Side-chain replacements in a nanobody against a Sinorhizobium acyltransferase

The target, an acyltransferase from Sinorhizobium: MFEIFAKNKELIQVSGQKVIDNSSITVKGENSSVVIAGGGMYRGAKILIESDNSSVLIEEGVIFTGSIFLKGKGRNSVRIGRGSTFGNATIICSEGSSFSCGFDCMFAWAIEVRTTDSHGIFDLATGERVNAPENISIGNHVWVAAKATLAKGTTIGDGCVVGMNSFCNRDYGVENSIIVGNPARVARSGIRWERPLLG

The starting nanobody, numbered sequentially rather than by an antibody scheme: DVQLVESGGGLVQPGGSLRLSCAASGDTSRIYSMGWYRQAPGKQRELVATIFSSGSIDYADSVKGRFTISRDNAKNTVYLQMNSLRPEDTAVYYCNALTVGRTNRLPHYWGQGTLVTVSS

Computed backbone of the complex, before any changes:
Amino acid sequence: MFEIFAKNKELIQVSGQKVIDNSSITVKGENSSVVIAGGGMYRGAKILIESDNSSVLIEEGVIFTGSIFLKGKGRNSVRIGRGSTFGNATIICSEGSSFSCGFDCMFAWAIEVRTTDSHGIFDLATGERVNAPENISIGNHVWVAAKATLAKGTTIGDGCVVGMNSFCNRDYGVENSIIVGNPARVARSGIRWERPLLG
Amino acid sequence: DVQLVESGGGLVQPGGSLRLSCAASGDTSRIYSMGWYRQAPGKQRELVATIFSSGSIDYADSVKGRFTISRDNAKNTVYLQMNSLRPEDTAVYYCNALTVGRTNRLPHYWGQGTLVTVSS
Repeated sequence: MFEIFAKNKELIQVSGQKVIDNSSITVKGENSSVVIAGGGMYRGAKILIESDNSSVLIEEGVIFTGSIFLKGKGRNSVRIGRGSTFGNATIICSEGSSFSCGFDCMFAWAIEVRTTDSHGIFDLATGERVNAPENISIGNHVWVAAKATLAKGTTIGDGCVVGMNSFCNRDYGVENSIIVGNPARVARSGIRWERPLLG
Repeated sequence: DVQLVESGGGLVQPGGSLRLSCAASGDTSRIYSMGWYRQAPGKQRELVATIFSSGSIDYADSVKGRFTISRDNAKNTVYLQMNSLRPEDTAVYYCNALTVGRTNRLPHYWGQGTLVTVSS
């Protein structure tokens, strides 16, 4: 079972899972919700919602290890599409932003997803903030290899592969492509990938 | 936005049955799940049953085997068939819809509620 810590549990719905081990849901924000559809596996999974009017939706058959934090002010959201798997990921949304991924994505380990820098950077002359939060949107059937970072503003289309240790920070505007580097760029297009191990 | 209208509540004796209906209108193409919650006097609102867009269904333990949720997609309507009713099932029953918005918002919408009273 998930350990659940919330003043109001009415918007927390967890359907039957194949495995739940050492996992928790904490909701401190007002009118915030967690919906976890069934058939998934959760080991060492932590969901913390500090922000109001914020939501986590995890679709059917998801495998997740890691943490989801919805922090600060604003309406934050996370949606994880059916059948996506996470070896170990930290997902942070703050300041009215969101992360979403489609179905059948494969996230390896040591993955960092951040819609925000958490702290402000300001133009010295004008006083204007220069580092606003930005949403992150991942399509269907995307492989994010180990140690990759998906920073604010990342958009990746269906069927892409993000190479190991890559730093993504923009709308890449492509499908079925390999995206690698720091900062990451499109290295090759016209590819596909599959989950089965070869060899 | 989505609008939800419940109907079918009433007074029934223990062991009896009722069928609740919830008709959805508006931007119904974005509905990810629909379900029923209930709130008894002096208690917090609690989940009773959910049907997801995939067709998967989840029930609260307290109603398993007695309640059945179903959906008519042509009418954008979900039903809650409540059998073997008990006094502890007395509550206002609310329809709920979870939607997936274009701006990565995941709002819930609620009906006005329909009263079910189980009493001799």

Every structure and outcome below was computed, and none was measured in a laboratory.

1. The first mutant combined S54R and R105L. In the starting nanobody, Ser54 in CDR2 hydrogen-bonded to target Glu60, and Arg105 in CDR3 lay against target Arg75. The predicted effect on binding was favorable, and this mutant became the parent, the design on which further replacements were made. Leu105 kept the contact with Arg75 without bringing two positive charges together, which may have helped. However, Arg54 formed just such a pairing with target Arg82, so charge alone was an incomplete explanation, and neither replacement could be credited separately.

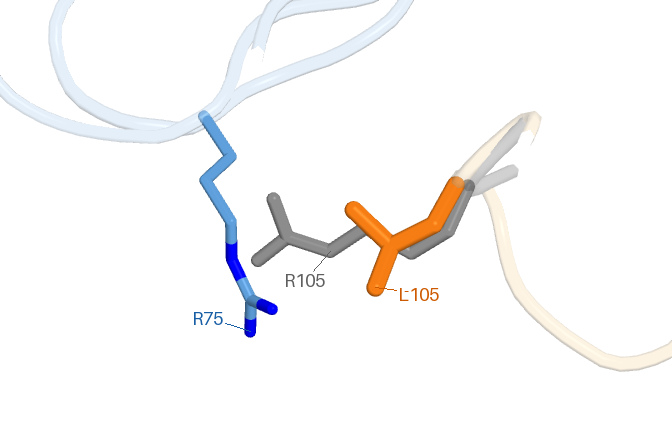
R105L beside target Arg75, with the old side chain in gray, the new one in orange and target residues in blue. Only one of the repeated predictions is pictured each time, with dashes for its possible hydrogen bonds; only those that persist from model to model count as bonds in the text.

2. R54S was paired with L98V. Arg54 had rested on target Arg82, and Leu98 in CDR3 on target Val35 and Leu57. Engineered into the parent, the pair greatly loosened predicted binding and was discarded. Ser54 recovered its bond to Glu60, but Val98 only grazed target Gln13 and Val35, and the hydrogen bonds around Gln13 were rearranged. The shorter valine may have left a hydrophobic patch poorly covered, although losing Arg54 could also have mattered.

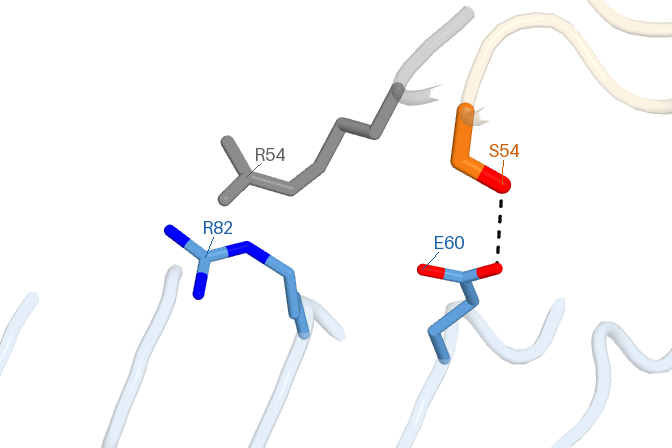
R54S with target Glu60 and Arg82.

3. L98I alone changed the shape of the side chain covering target Val35 and Leu57, but not its size. Versus the parent, this mutant was predicted to bind worse, so leucine stayed. Ile98 touched target Gln13 and Val35 but no longer Leu57. Binder Tyr37 gained a hydrogen bond to Gln13, while Leu47 and Thr50 lost their contacts with it. Branching closer to the backbone probably shifted the packing in a way these neighbors accommodated poorly.

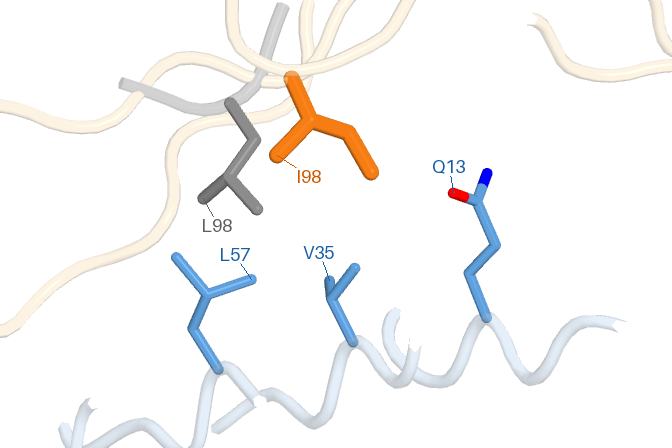
L98I with target Gln13, Val35 and Leu57.

4. This mutant carried Y32V and L106F. Tyr32 in CDR1 had lain across target Leu57 and Glu59 and hydrogen-bonded to Glu60, while Leu106 in CDR3 touched target Ser55 and Ser77. The pair was classified as strongly affinity-reducing in the prediction and was dropped. No reliable binding arrangement emerged. Removing the tyrosine ring, crowding position 106, or both could have been responsible.

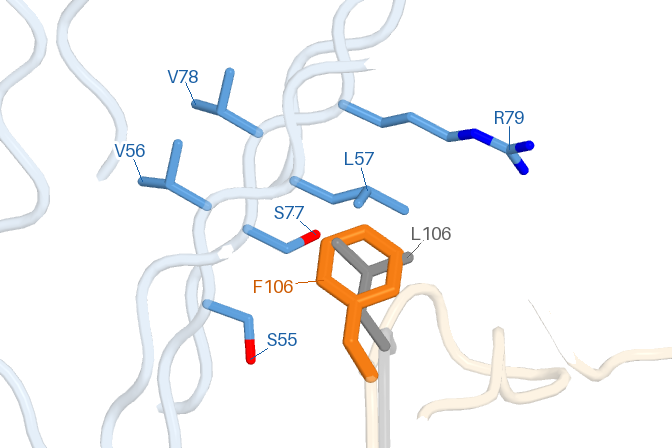
L106F near target Ser55, Leu57, Ser77 and Arg79.

5. F52Y was combined with L98I. Phe52 in CDR2 had touched target Ala37, and Leu98 still covered target Val35 and Leu57. Predicted affinity went up, and both replacements entered the parent. Tyr52 kept the Ala37 contact, packed against target Ser15, and hydrogen-bonded to both Ser15 and target Gln13. Ile98 again met Gln13 and Val35. Because this sequence differed from mutant 3 only at position 52, the tyrosine accounted for the turnaround, probably by adding a hydroxyl within reach of two polar partners.

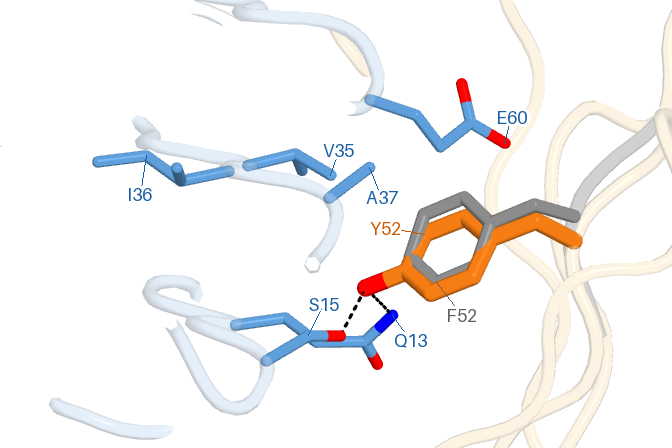
F52Y with target Gln13, Ser15 and Ala37.

6. T50N and N104S were made together. Thr50 in CDR2 had only brushed target Gln13, whereas Asn104 in CDR3 lay against target Arg75, Asn76 and Ser77 and hydrogen-bonded to Ser55, Arg75 and Ser77. The effect on modelled binding was highly detrimental, and the parent was retained. Asn50 remained marginal, and Ser104 gained a bond to the backbone of target Asn53 but lost Ser77. Binder Ser33 and Tyr52 also lost their bonds to Gln13, so disruption at either site could explain the decline.

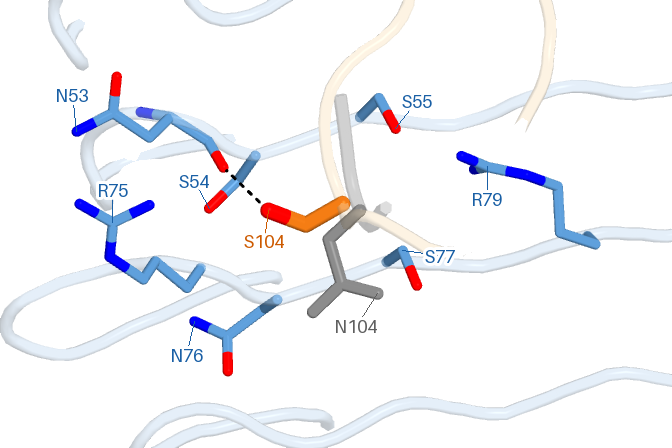
N104S with target Asn53, Ser55, Arg75, Asn76 and Ser77.

7. L106R replaced a leucine that now nestled among target Val35, Ser55 and Leu57. Introducing it sharply weakened predicted binding, and it was not kept. The mutant could not be placed on the target with confidence. A long, charged side chain probably suited this largely hydrophobic spot poorly, since burying a charge means stripping away its water.

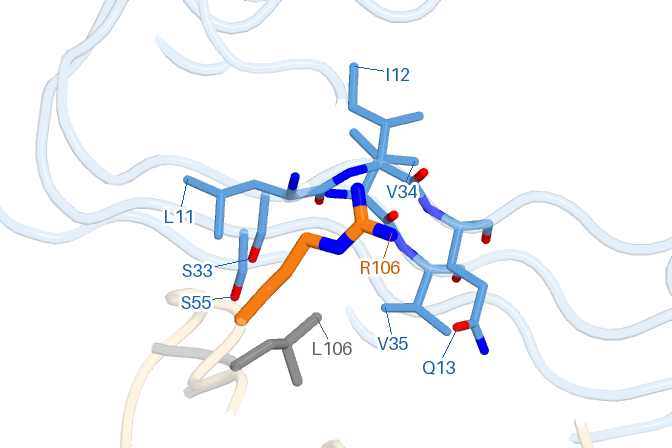
L106R laid onto the parent's pose, near target Ser33, Val35 and Ser55.

8. S33D altered a CDR1 serine that had hydrogen-bonded to target Gln13. Compared with the parent, the mutant was expected to bind far worse, so serine remained. No dependable model of the complex resulted. Aspartate can accept a hydrogen bond from glutamine, but its charge and extra bulk may have been too costly so near target Val35.

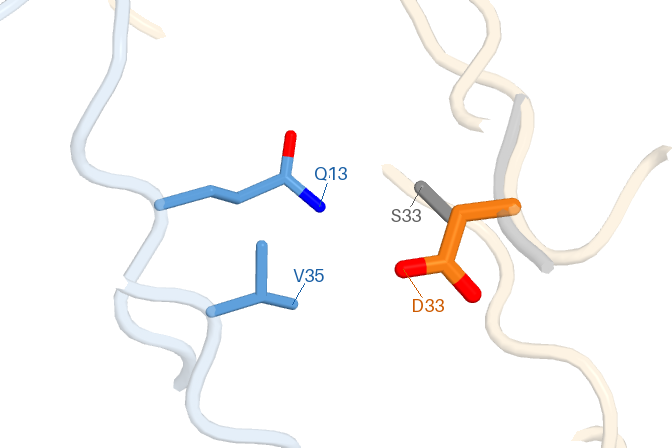
S33D laid onto the parent's pose, with target Gln13 and Val35.

9. N96V changed an asparagine at the base of CDR3 that had made only glancing contact with target Gln13. The prediction classed it as affinity-enhancing, and it was carried forward. Val96 had no consistent contact with the target, so the contacts did not explain the gain. Valine favors β-strands and may have steadied the foot of the loop.

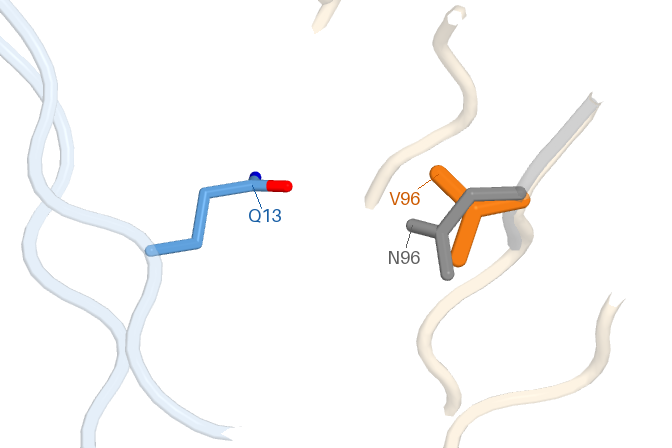
N96V with target Gln13.

10. D58Y was paired with L105I. Asp58 in CDR2 had touched target Ser15 and hydrogen-bonded to the backbone of Gly16, while Leu105 now rested on target Asn53. Computed affinity went down, and neither replacement was adopted. Ile105 kept its contact, and Tyr58 reached target Gly38 and Gly39, trading the Gly16 bond for one to the Gly38 backbone. Meanwhile, binder Tyr52 lost its bond to Gln13 and its packing on Ser15. The new ring may have displaced this useful neighbor, though a cost from Ile105 was not excluded.

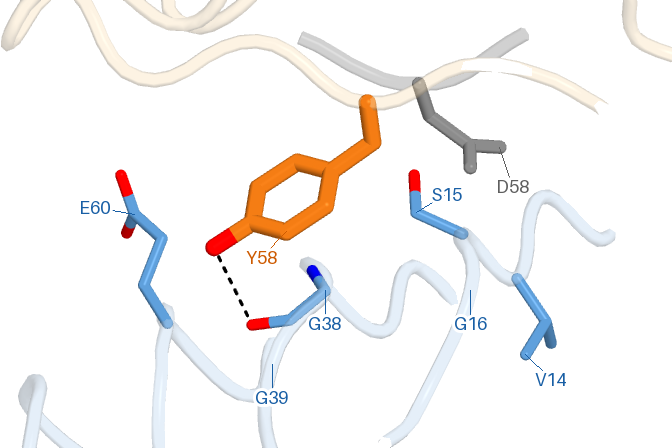
D58Y with target Ser15, Gly16, Gly38 and Gly39.

11. T50Y enlarged a residue that had lightly touched target Gln13 and Ser15. Its predicted effect on binding was severely detrimental, and threonine stayed. The position of the mutant on the target was uncertain. Sparse contact need not mean spare room, and an aromatic ring probably did not fit here.

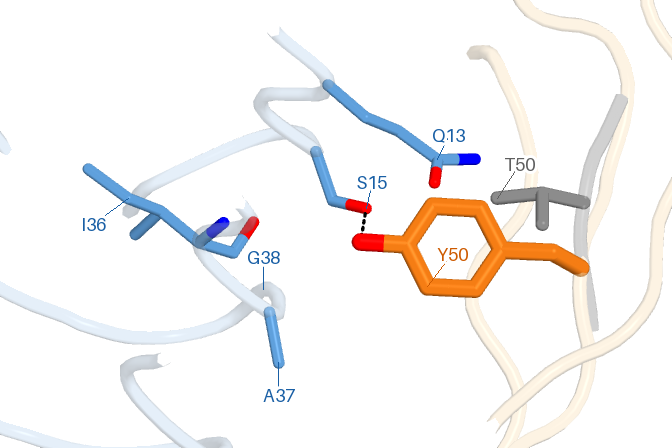
T50Y with target Gln13, Ser15 and Ala37.

12. L105N and L106R replaced adjacent CDR3 leucines, the first touching target Asn53 and the second target Val35, Ser55, Leu57 and Arg79. Built into the parent, they greatly loosened modelled binding and were set aside. No trustworthy pose was found. L106R alone had done the same in mutant 7, so it was probably sufficient, and little could be learned about Asn105.

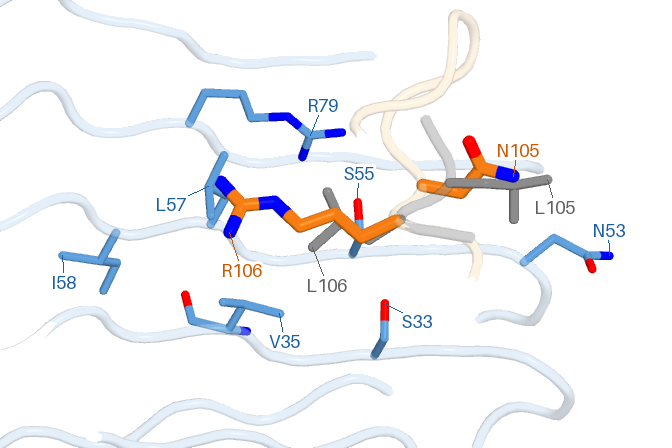
L105N and L106R laid onto the parent's pose, near target Val35, Asn53, Ser55, Leu57 and Arg79.

13. S56A was combined with I98N. Ser56 in CDR2 had touched and hydrogen-bonded to target Glu60, and Ile98 had covered target Gln13 and Val35. Against the parent, the mutant was predicted to bind much worse and was rejected. It had no well-defined place on the target. Alanine lacked the hydroxyl for Glu60, and asparagine brought a polar amide to a hydrophobic contact, so either was a plausible cause.

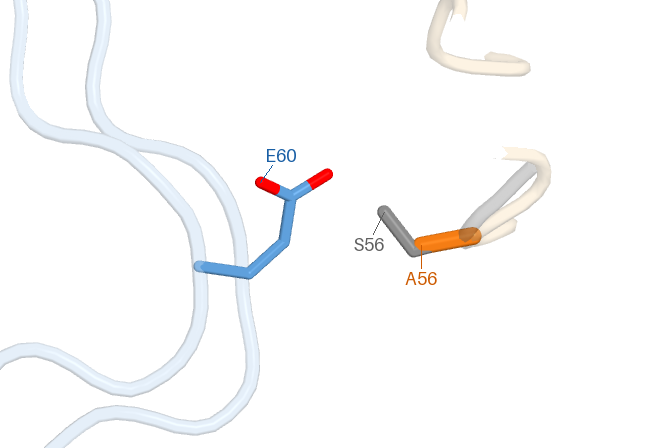
S56A laid onto the parent's pose, with target Glu60.

14. This mutant carried Y52F and D58A. Tyr52 had bonded to target Gln13 and Ser15 while touching Ala37, and Asp58 had touched Ser15 and bonded to the backbone of target Gly16. The pair was predicted to be strongly affinity-reducing, leaving the parent unchanged. Phe52 retained only the Ala37 contact and Ala58 only the Ser15 contact. Losing these hydrogen bonds was the likely cause, consistent with mutant 5, although the cost could not be divided between the two positions.

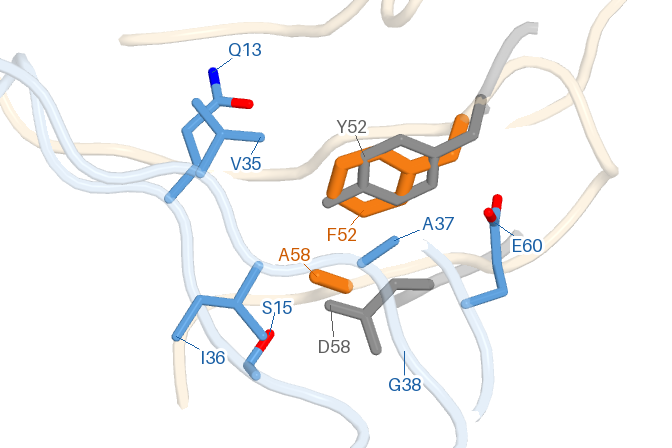
Y52F and D58A with target Gln13, Ser15 and Ala37.

15. S33R replaced a serine that by now only skimmed target Gln13. Predicted affinity fell steeply, and the replacement was discarded. Again, no convincing complex was obtained. Since aspartate had also fared badly here, the likely problem was added size or charge of either sign.

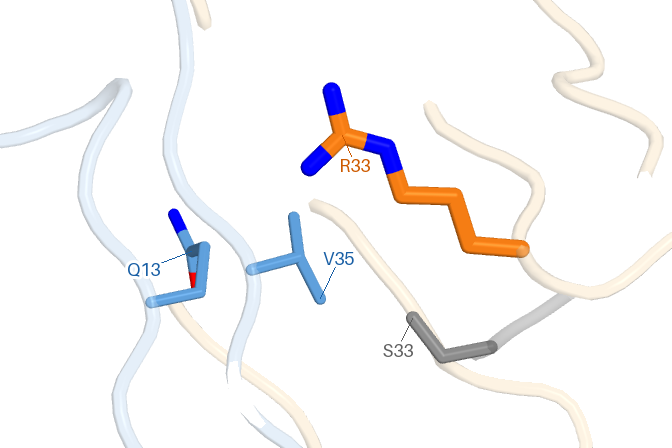
S33R with target Gln13 and Val35.

16. P107L changed a CDR3 proline with no persistent target contact. The effect on computed binding was favorable, and the mutant became the parent. Leu107 made no lasting contact either, but its neighbors shifted. The backbone of binder Thr103 bonded to target Ser77, and Asn104 exchanged its bonds to target Ser55 and Arg75 for one to Arg79. Binder Leu47 regained target Gln13, while Tyr32 lost target Val35. Removing proline's backbone constraint may have let the loop settle more comfortably.

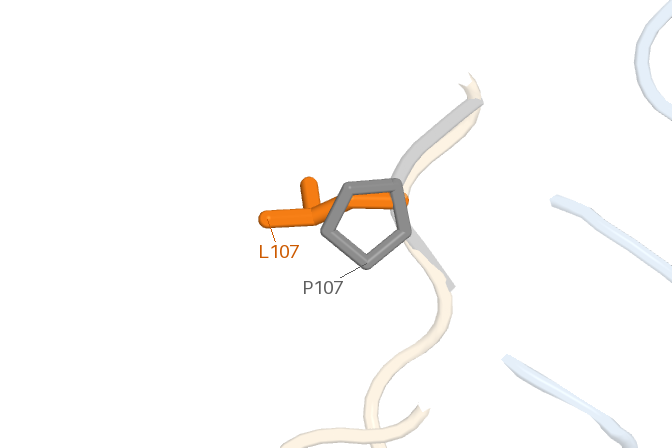
Close-up of P107L, with no target residue near enough to be drawn.

17. R54K was paired with V100A. Arg54 had lain against target Arg82, and Val100 in CDR3 against target Leu57. Added to the parent, the pair loosened predicted binding and was not kept. Lys54 remained near the positive charge of Arg82 without packing against it, and Ala100 scarcely reached Leu57 and target Arg79. Binder Leu105 gained a contact with target Ser54, but the packing lost at either replaced position may have outweighed it.

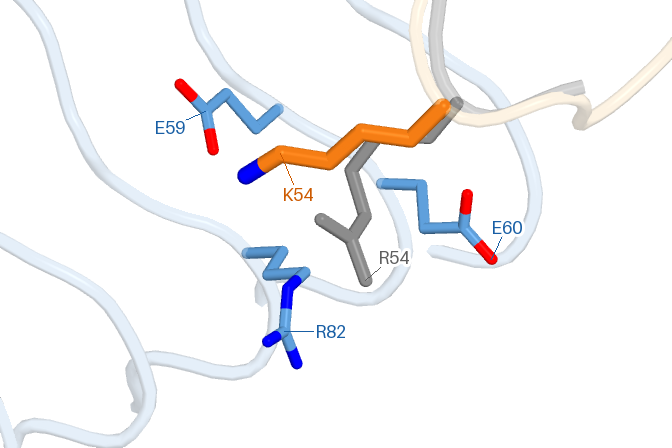
R54K with target Glu59, Glu60 and Arg82.

The best design overall was mutant 16, which carried F52Y, S54R, N96V, L98I, R105L and P107L. It was predicted to bind far better than the starting nanobody, with a confidently modelled interface.

Its sequence: DVQLVESGGGLVQPGGSLRLSCAASGDTSRIYSMGWYRQAPGKQRELVATIYSRGSIDYADSVKGRFTISRDNAKNTVYLQMNSLRPEDTAVYYCVAITVGRTNLLLHYWGQGTLVTVSS

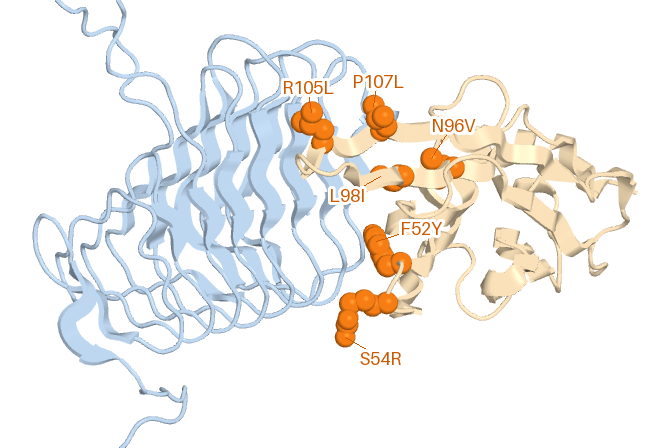
The final complex, with the target in pale blue, the binder in pale orange and side chains that differ from the start as orange spheres.

The predictions favored hydrophobic cover for target Val35 and Leu57, supplied by binder Ile98, Val100 and Leu106, with Tyr32 alongside. Arginine at 106 was strongly disfavored, and mutants that shortened 32, 98 or 100 all fared worse, though each carried a second replacement. Isoleucine at 98 was favored only in company with Tyr52.

Around this patch, the predictions favored hydrogen-bonding partners: binder Tyr52 for target Gln13 and Ser15, Tyr37 and Thr50 for Gln13, Asp58 for the Gly16 backbone, and Tyr32 and Ser56 for Glu60. Tyr52 had the clearest support. Small, neutral residues were preferred at 33 and 50, where charge at the former and a ring at the latter were to be avoided.

At the edges, the favored design placed binder Leu105 against target Arg75, Asn104 against Arg79, and Arg54 against Arg82 despite their like charges, though none was tested alone. It also kept an untested salt bridge from binder Arg45 to target Glu10. Finally, the predictions favored valine at 96 and leucine at 107, which made no steady target contact and probably acted through the shape of CDR3.